# Mutational analysis of a minibinder against ribosomal protein eL22

The target was the large ribosomal subunit protein eL22 from Sar, possibly a single domain of it.

Target sequence: MGKQTVFKKGGKTQKKIALKYTINCKLPIEDNVIVLNDFENFLKQRIKVDGKAGNLGSSVTVSKDSQSVVVQSSIPFSKRYLKYLSKKYLKKQELKEYLRVVATGKNNYELRYFNIQNDEAAE

Starting minibinder sequence: QKYKLDFDPEDDENEAAEDRATAFLVEYYGMSVNEAMLALERIFPPKESGEDYQPYTEEEQDAYYAQFTPETVKEIYEANQ

The predicted pose of the binder on its target:
């Protein structure tokens, strides 16, 4: 009859999810082709949580850091989903022919130019 | 119309394949786009080691994305349920 749960070392075996993704927008911002606030707001409006866009709740945070947009999540969140939304932004801004979304690290993207050429220079 | 993913018809074939597989999962299973992409990452783990993103060669990308047909995705997803 002496059944005793001698210890209760936190019954949960799962780690908390703490994701942080960064999209570096330095180049297009410096060229005045993208406004960082506009991109941040686009992501806030387009990221869906629990089937609802435009309301991130406490699970996902979109913010700015210097010339980057930062997305933090306490729920599972695909890095590719951010690439997908970023490409939609570029298409909306009619920049898809000029900018691409390049993975520059495990948790990092950067907006880089296609075909940035100044080769018409006479040399 | 407002129910479908926005696809860019000018995307390259590998991006189009990814978008179609994502749309299939969204429409057939009622997933969000985020959930669909997480599922694709589980089904077809990318070539990645540790913390670093490993770029694919062009041939590796083509081979990787050739798996992204709705039939293949459905078969593997359901086998893992």
């Amino acid at each position: 009859m002496g059944k005793q749960t001698v210890f209760k070392k936190g019954g949960k075996t799962q780690k908390k999810i703490a994701l942080k993704y960064t999209i570096n927008c330095k180049l297009p911002i410096e060229d005045n082709v993208i406004v960082l606030n506009d991109f941040e707001n686009f992501l806030k409006q387009r990221i869906k949580v629990d089937g609802k866009a435009g309301n991130l709740g406490s699970s996902v945070t979109v913010s700015k850091d210097s010339q980057s947009v930062v997305v933090q999540s306490s729920i599972p969140f695909s890095k590719r989903y951010l690439k997908y939304l970023s490409k939609k932004y570029l298409k909306k801004q009619e920049l898809k022919e000029y900018l691409r979304v390049v993975a520059t690290g495990k948790n990092n993207y950067e907006l880089r130019y296609f075909n940035i050429q100044n080769d018409e220079a006479a040399e | 119309q407002k129910y479908k993913l926005d696809f860019d018809p000018e995307d390259d074939e590998n991006e189009a394949a990814e978008d179609r597989a994502t749309a299939f999962l969204v429409e057939y299973y009622g997933m969000s786009v985020n959930e669909a992409m997480l599922a694709l990452e589980r089904i077809f783990p990318p070539k990645e080691s540790g913390e670093d993103y490993q770029p694919y060669t062009e041939e590796e990308q083509d081979a990787y994305y050739a798996q992204f047909t709705p039939e293949t995705v459905k078969e593997i997803y359901e086998a893992n349920q």

Every structure and outcome below reflects how a predictive model saw the interface, and none was measured in a laboratory.

1. The mutation L5I left predicted affinity about level with the starting design, which remained the reference for comparison. Binder L5, in a loop, had rested against target Y84, whereas isoleucine found no lasting partner. The pose shifted and binder D8 lost its salt bridge to target K96, so neither contact appeared essential.

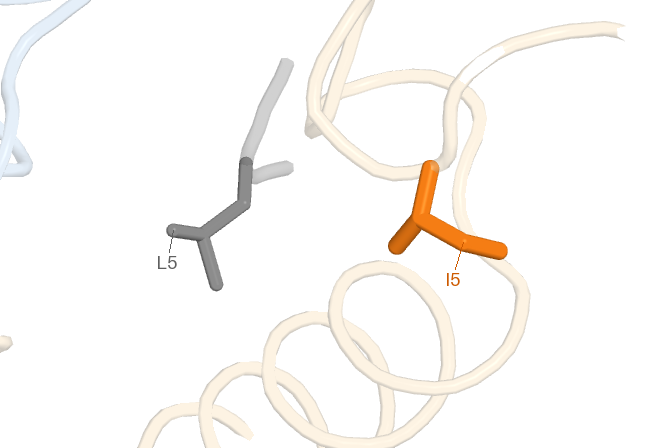
L5I, with the old side chain (gray) overlaid on the pose of the new one (orange); target residues, otherwise blue, are too distant to be drawn. Throughout, dashed lines are the polar contacts of just the one model drawn; the discussion ignores those that don't recur across predictions.

2. L5P+N34D came out behind in the prediction. Proline gave up the contact with target Y84. On the binder's second helix, D34 stayed against target Y81 but lost asparagine's hydrogen bonds to the backbone of target P76 and S78, and the pose moved. Aspartate cannot donate such bonds, a plausible cause, although the mutations were not tested separately.

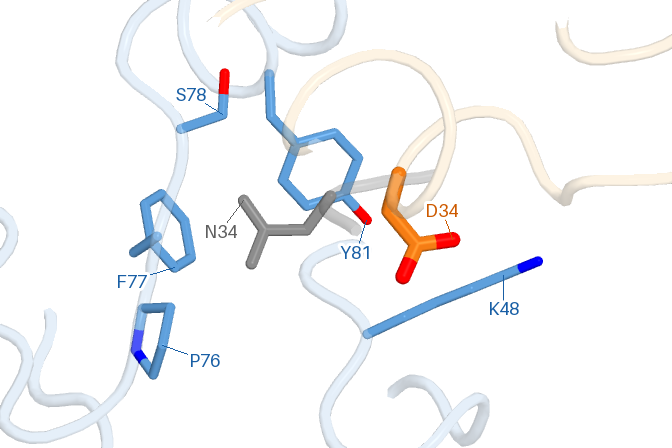
N34D beside target K48, P76, F77, S78 and Y81.

3. With L5N, the predicted effect was neutral. As with isoleucine, the pose shifted, position 5 left target Y84, and binder D8 no longer paired with target K96. Since polar and hydrophobic replacements fared alike, the leucine probably contributed little.

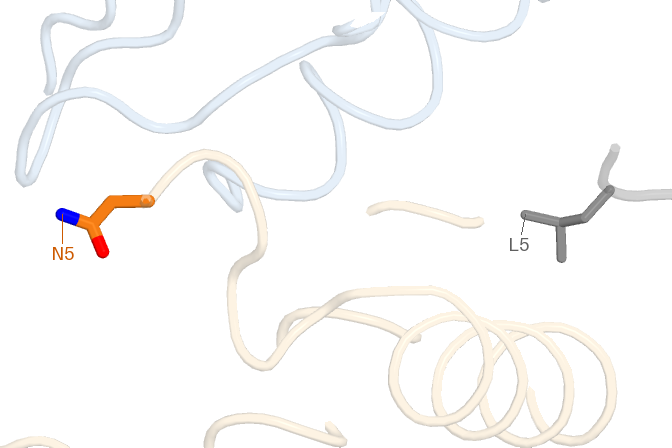
L5N, with the old binder overlaid on the new pose and no target residue near enough to draw.

4. V33S made the design less likely to bind, by the model. Valine on the second helix had lain against target Y81 and Y84, and the serine variant could not be placed on the target with any certainty. No new contacts could therefore be read, but a small hydroxyl group is presumably a poor match for these aromatic rings.

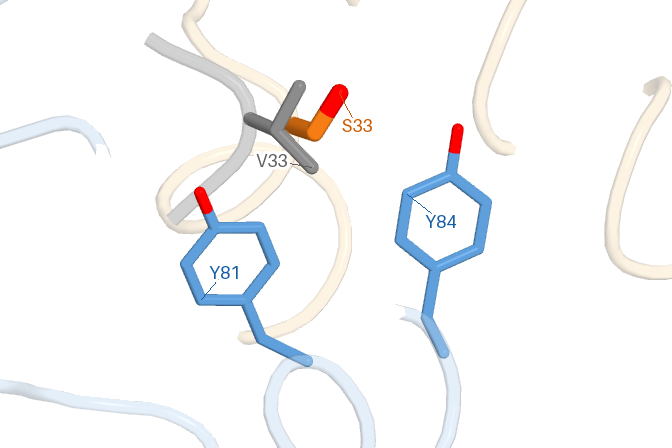
V33S with target Y81 and Y84.

5. E15D, on the first helix, made no appreciable difference to the prediction. The pose adjusted, and the shorter acid formed a salt bridge with target K83 in place of K87. The neighbouring lysines of this target helix seemed to be interchangeable partners.

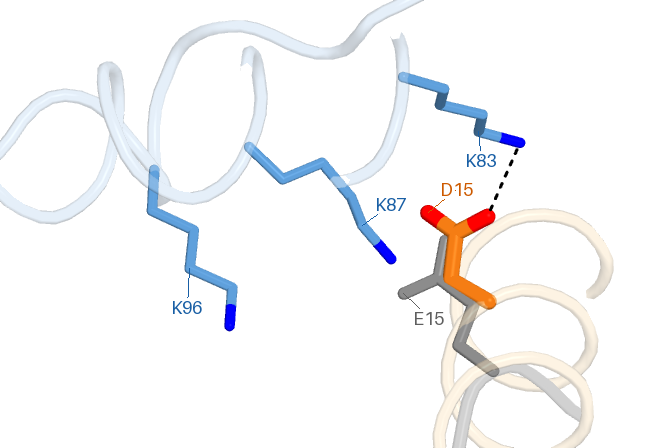
E15D near target K83, K87 and K96.

6. Predicted affinity was lower with V33F. Phenylalanine kept valine's contact with target Y81 but not with Y84, and in the altered pose binder D8 lost its salt bridge to target K96. Taken with V33S, this suggested that the site needed a side chain both hydrophobic and compact.

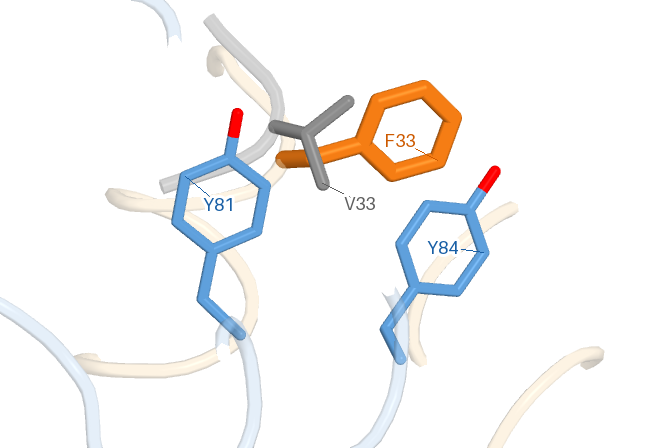
V33F with target Y81 and Y84.

7. E41Y, on the second helix, was expected to hurt. Glutamate had hydrogen-bonded to target S78, whereas tyrosine only grazed target R80. New contacts from binder L38 to target F77 and from binder Y53 to target G105 apparently did not make up for the missing bond.

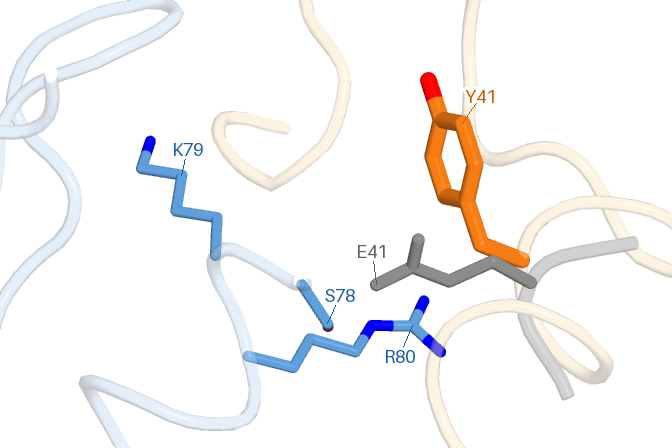
E41Y beside target S78, K79 and R80.

8. F7Y+E15S came out about even with the reference in the prediction. Binder loop residue 7 lost its faint contact with target K91, while S15 replaced the salt bridge to target K87 with a hydrogen bond in a shifted pose. An uncharged polar group thus seemed adequate at position 15, at least alongside F7Y.

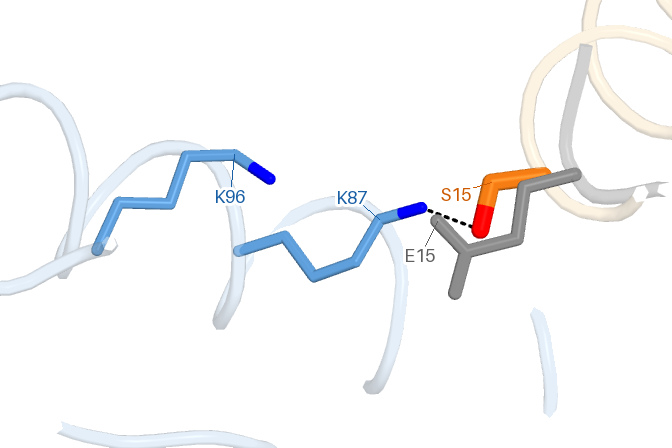
E15S with target K87 and K96.

9. The predicted effect of K4E+E13P was positive, and this design became the reference. Neither position held a lasting target contact before or after. The pose changed, bringing binder F7 onto target Y84 and binder Y53 onto target G105, and breaking the salt bridge from binder D8 to target K96. Removing a lysine may suit so basic a target, and proline may steady the start of the first helix, but the contacts established neither explanation, and neither mutation could be credited alone.

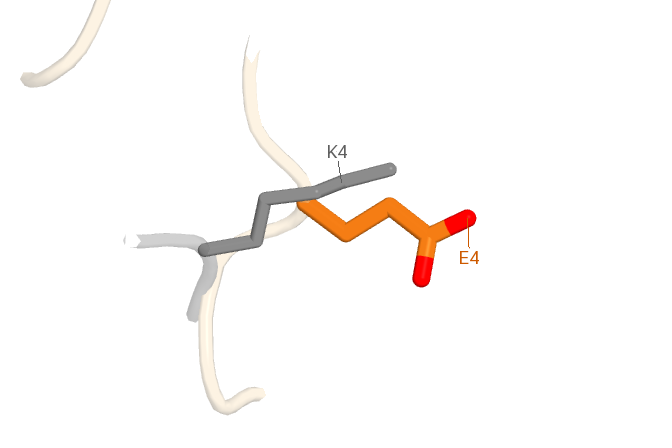
K4E, with the old binder superimposed on the new pose and no target residue within drawing range.

10. E15A fell behind the new reference in the prediction. Binder E15 had by now paired with target K83, and alanine offered nothing in its place; binder D8 also drew away from target K96. Unlike aspartate or serine, alanine has no polar group for a lysine, which probably explained the difference.

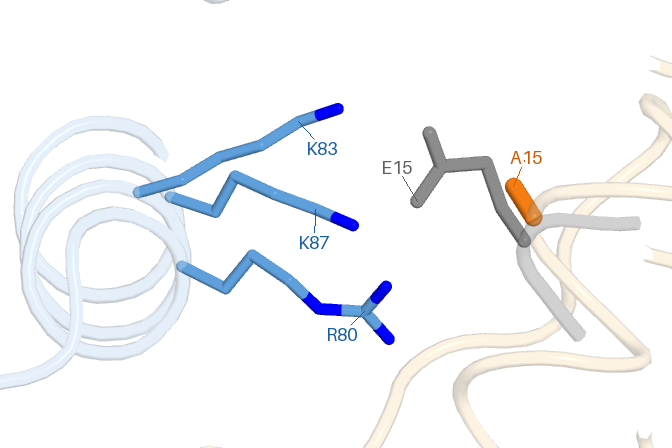
E15A near target R80, K83 and K87.

11. D6E+D8W lowered predicted affinity. Binder loop residue D6 had made backbone hydrogen bonds with target Y84 and K88, and had also lain against K88 in a salt bridge; E6 formed only a salt bridge to target K91. Tryptophan spread across target K87, K88, K91 and K96 but gave up the salt bridges of binder D8 to K88 and K91. Short acids seemed better suited to this lysine cluster, though either mutation could have caused the decline.

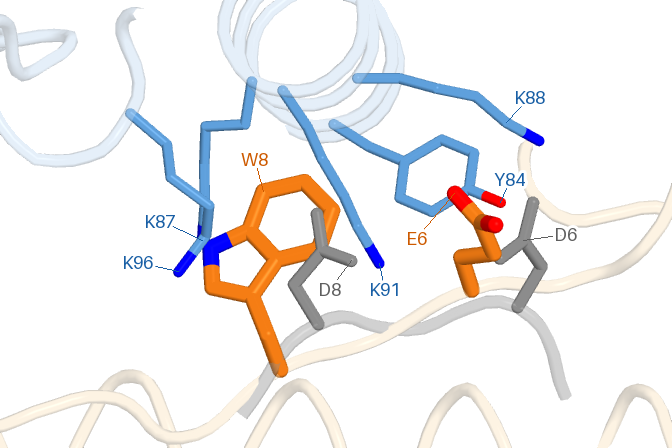
D6E+D8W among target Y84, K87, K88, K91 and K96.

12. N34Q came out ahead in the prediction and was carried forward. Glutamine lost the hydrogen bond to the backbone of target P76, but kept the one to S78, stayed against Y81 and also reached F77. Elsewhere, binder E48 gained a salt bridge to target K79 and a contact with A103, and binder E41 settled against target S78. The longer amide probably improved packing while retaining the hydrogen-bond donor that aspartate lacked.

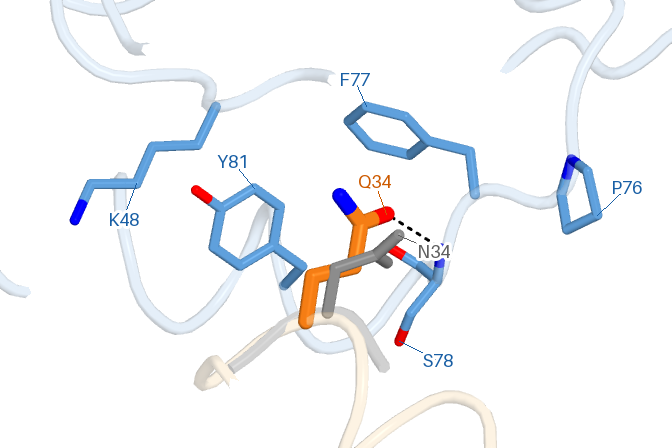
N34Q beside target K48, P76, F77, S78 and Y81.

13. With E10D+Q34N, the design was much less likely to bind, by the model. Shortening the acid at binder loop position 10 removed its salt bridge to target K87. Asparagine recovered the bond to the backbone of target P76 but let go of F77. Reversing the previous round presumably explained part of the loss, and its size hinted that the reach of E10 mattered too.

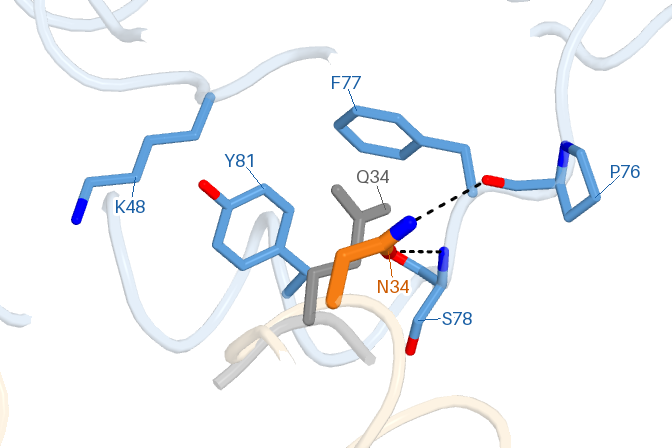
Q34N beside target K48, P76, F77, S78 and Y81.

14. Predicted affinity was higher with F68L, which joined the reference. Neither side chain at this binder loop position engaged the target consistently, and the only change at the interface was that binder E41 no longer pressed against target S78, although their hydrogen bond remained. The contacts did not explain the gain.

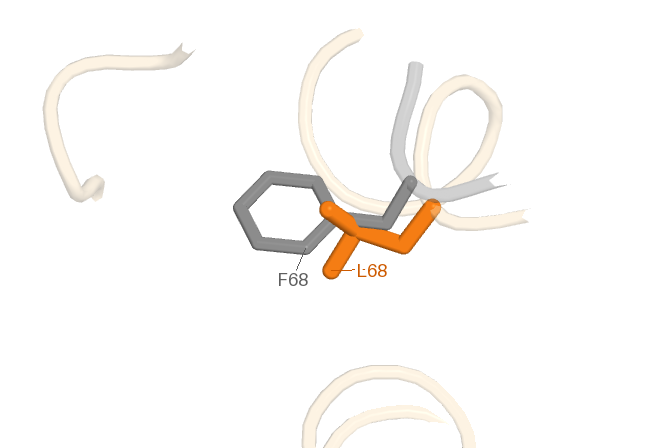
F68L, with no target residue close enough to show.

15. E15M had a strongly negative predicted effect. The salt bridge to target K87 disappeared, and methionine merely brushed target R80 and K83. The preceding binder loop also rearranged: D6, F7 and D8 lost contacts with target K88, Y84 and K91, respectively, while binder Y3 met Y84 and binder E4 paired with K88. As with alanine, the likely fault was a nonpolar side chain facing basic residues.

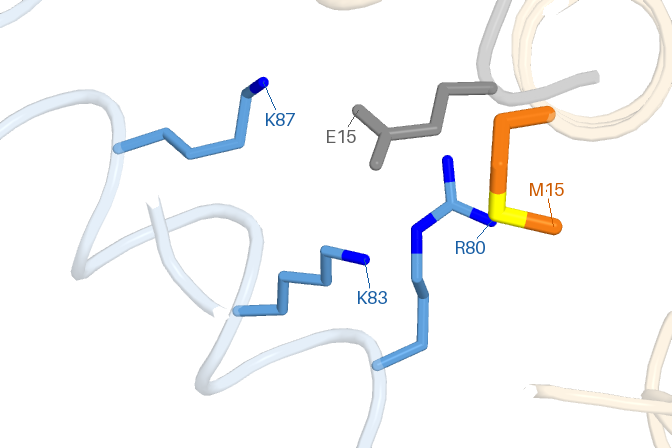
E15M near target R80, K83 and K87.

16. M37F, on the second helix, came out behind in the prediction. Phenylalanine lay against target R80, Y81 and Y84 just as methionine had, and binder D8 even regained its salt bridge to target K96. The contacts gave no clear reason, though flexible methionine may have fitted the site better than a rigid ring.

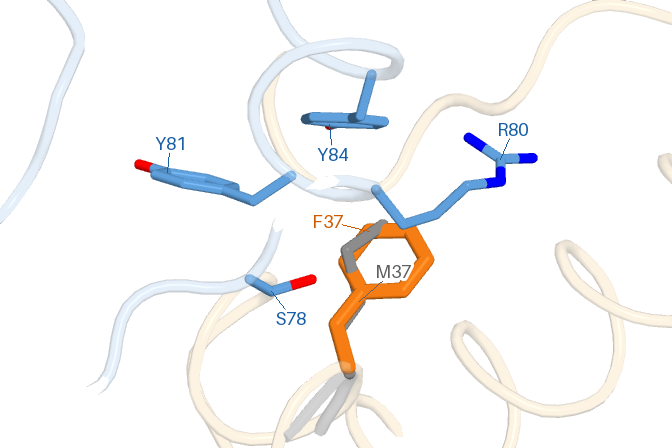
M37F among target S78, R80, Y81 and Y84.

17. E41K was expected to hurt considerably. Lysine lost the hydrogen bond to target S78 and found no other partner. The pose shifted, breaking salt bridges from binder E15 to target K87 and from binder E48 to target K79 and K83. Tyrosine had lost the same hydrogen bond at a smaller cost, so repulsion from target K79 and R80 may have added to the penalty.

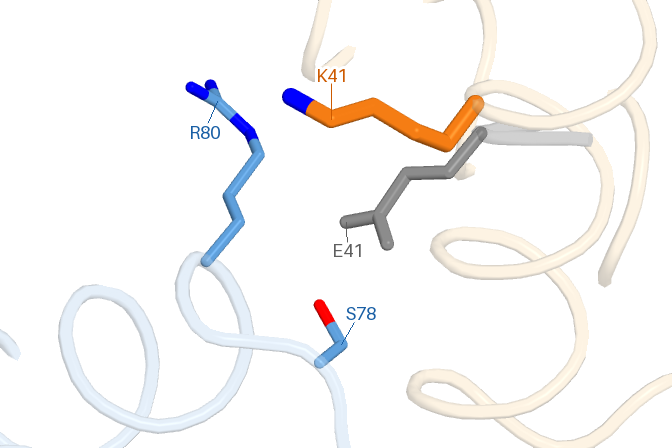
E41K beside target S78 and R80.

The best design was that of round 14, carrying K4E+E13P+N34Q+F68L. Its predicted affinity was far higher than that of the starting design, and its interface was modelled with confidence.

Final minibinder sequence: QKYELDFDPEDDPNEAAEDRATAFLVEYYGMSVQEAMLALERIFPPKESGEDYQPYTEEEQDAYYAQLTPETVKEIYEANQ

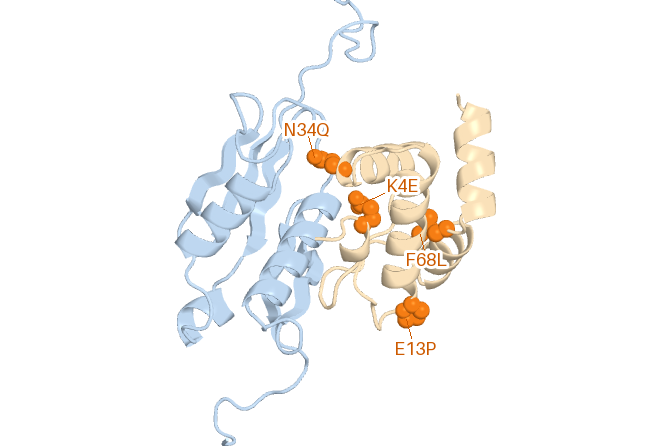
The whole final complex, with the target in pale blue, the binder in pale orange and the side chains changed by K4E+E13P+N34Q+F68L as orange spheres.

The predictions favored a binder whose second helix fitted closely against the target's aromatic patch. Compact, hydrophobic V33 and flexible M37 covered target Y81 and Y84, while L38 lay along target P76, F77 and S78. Binder position 34 did best with a long amide that could both touch target F77 and bond to the backbone of S78, and position 41 with a glutamate hydrogen-bonded to the same serine.

Around this patch, the predictions favored acidic or polar partners for the target's lysines and arginines. Binder D6, D8 and E10 met target K88, K91 and K87, respectively, and position 15 accepted glutamate, aspartate or, in a paired mutation, serine. Other contacts were modelled but never tested by mutation: binder E18, D19 and T22 surrounded target R80, binder E48 paired with target K79 and K83, binder E51 and D52 engaged target R112, and binder Y53 lay along target A103 to K106. Mutations without direct contacts also helped, for uncertain reasons. The predictions disfavored serine at binder position 33, aromatic rings at 33, 37 or 41, nonpolar residues at 15, and a positive charge at 41.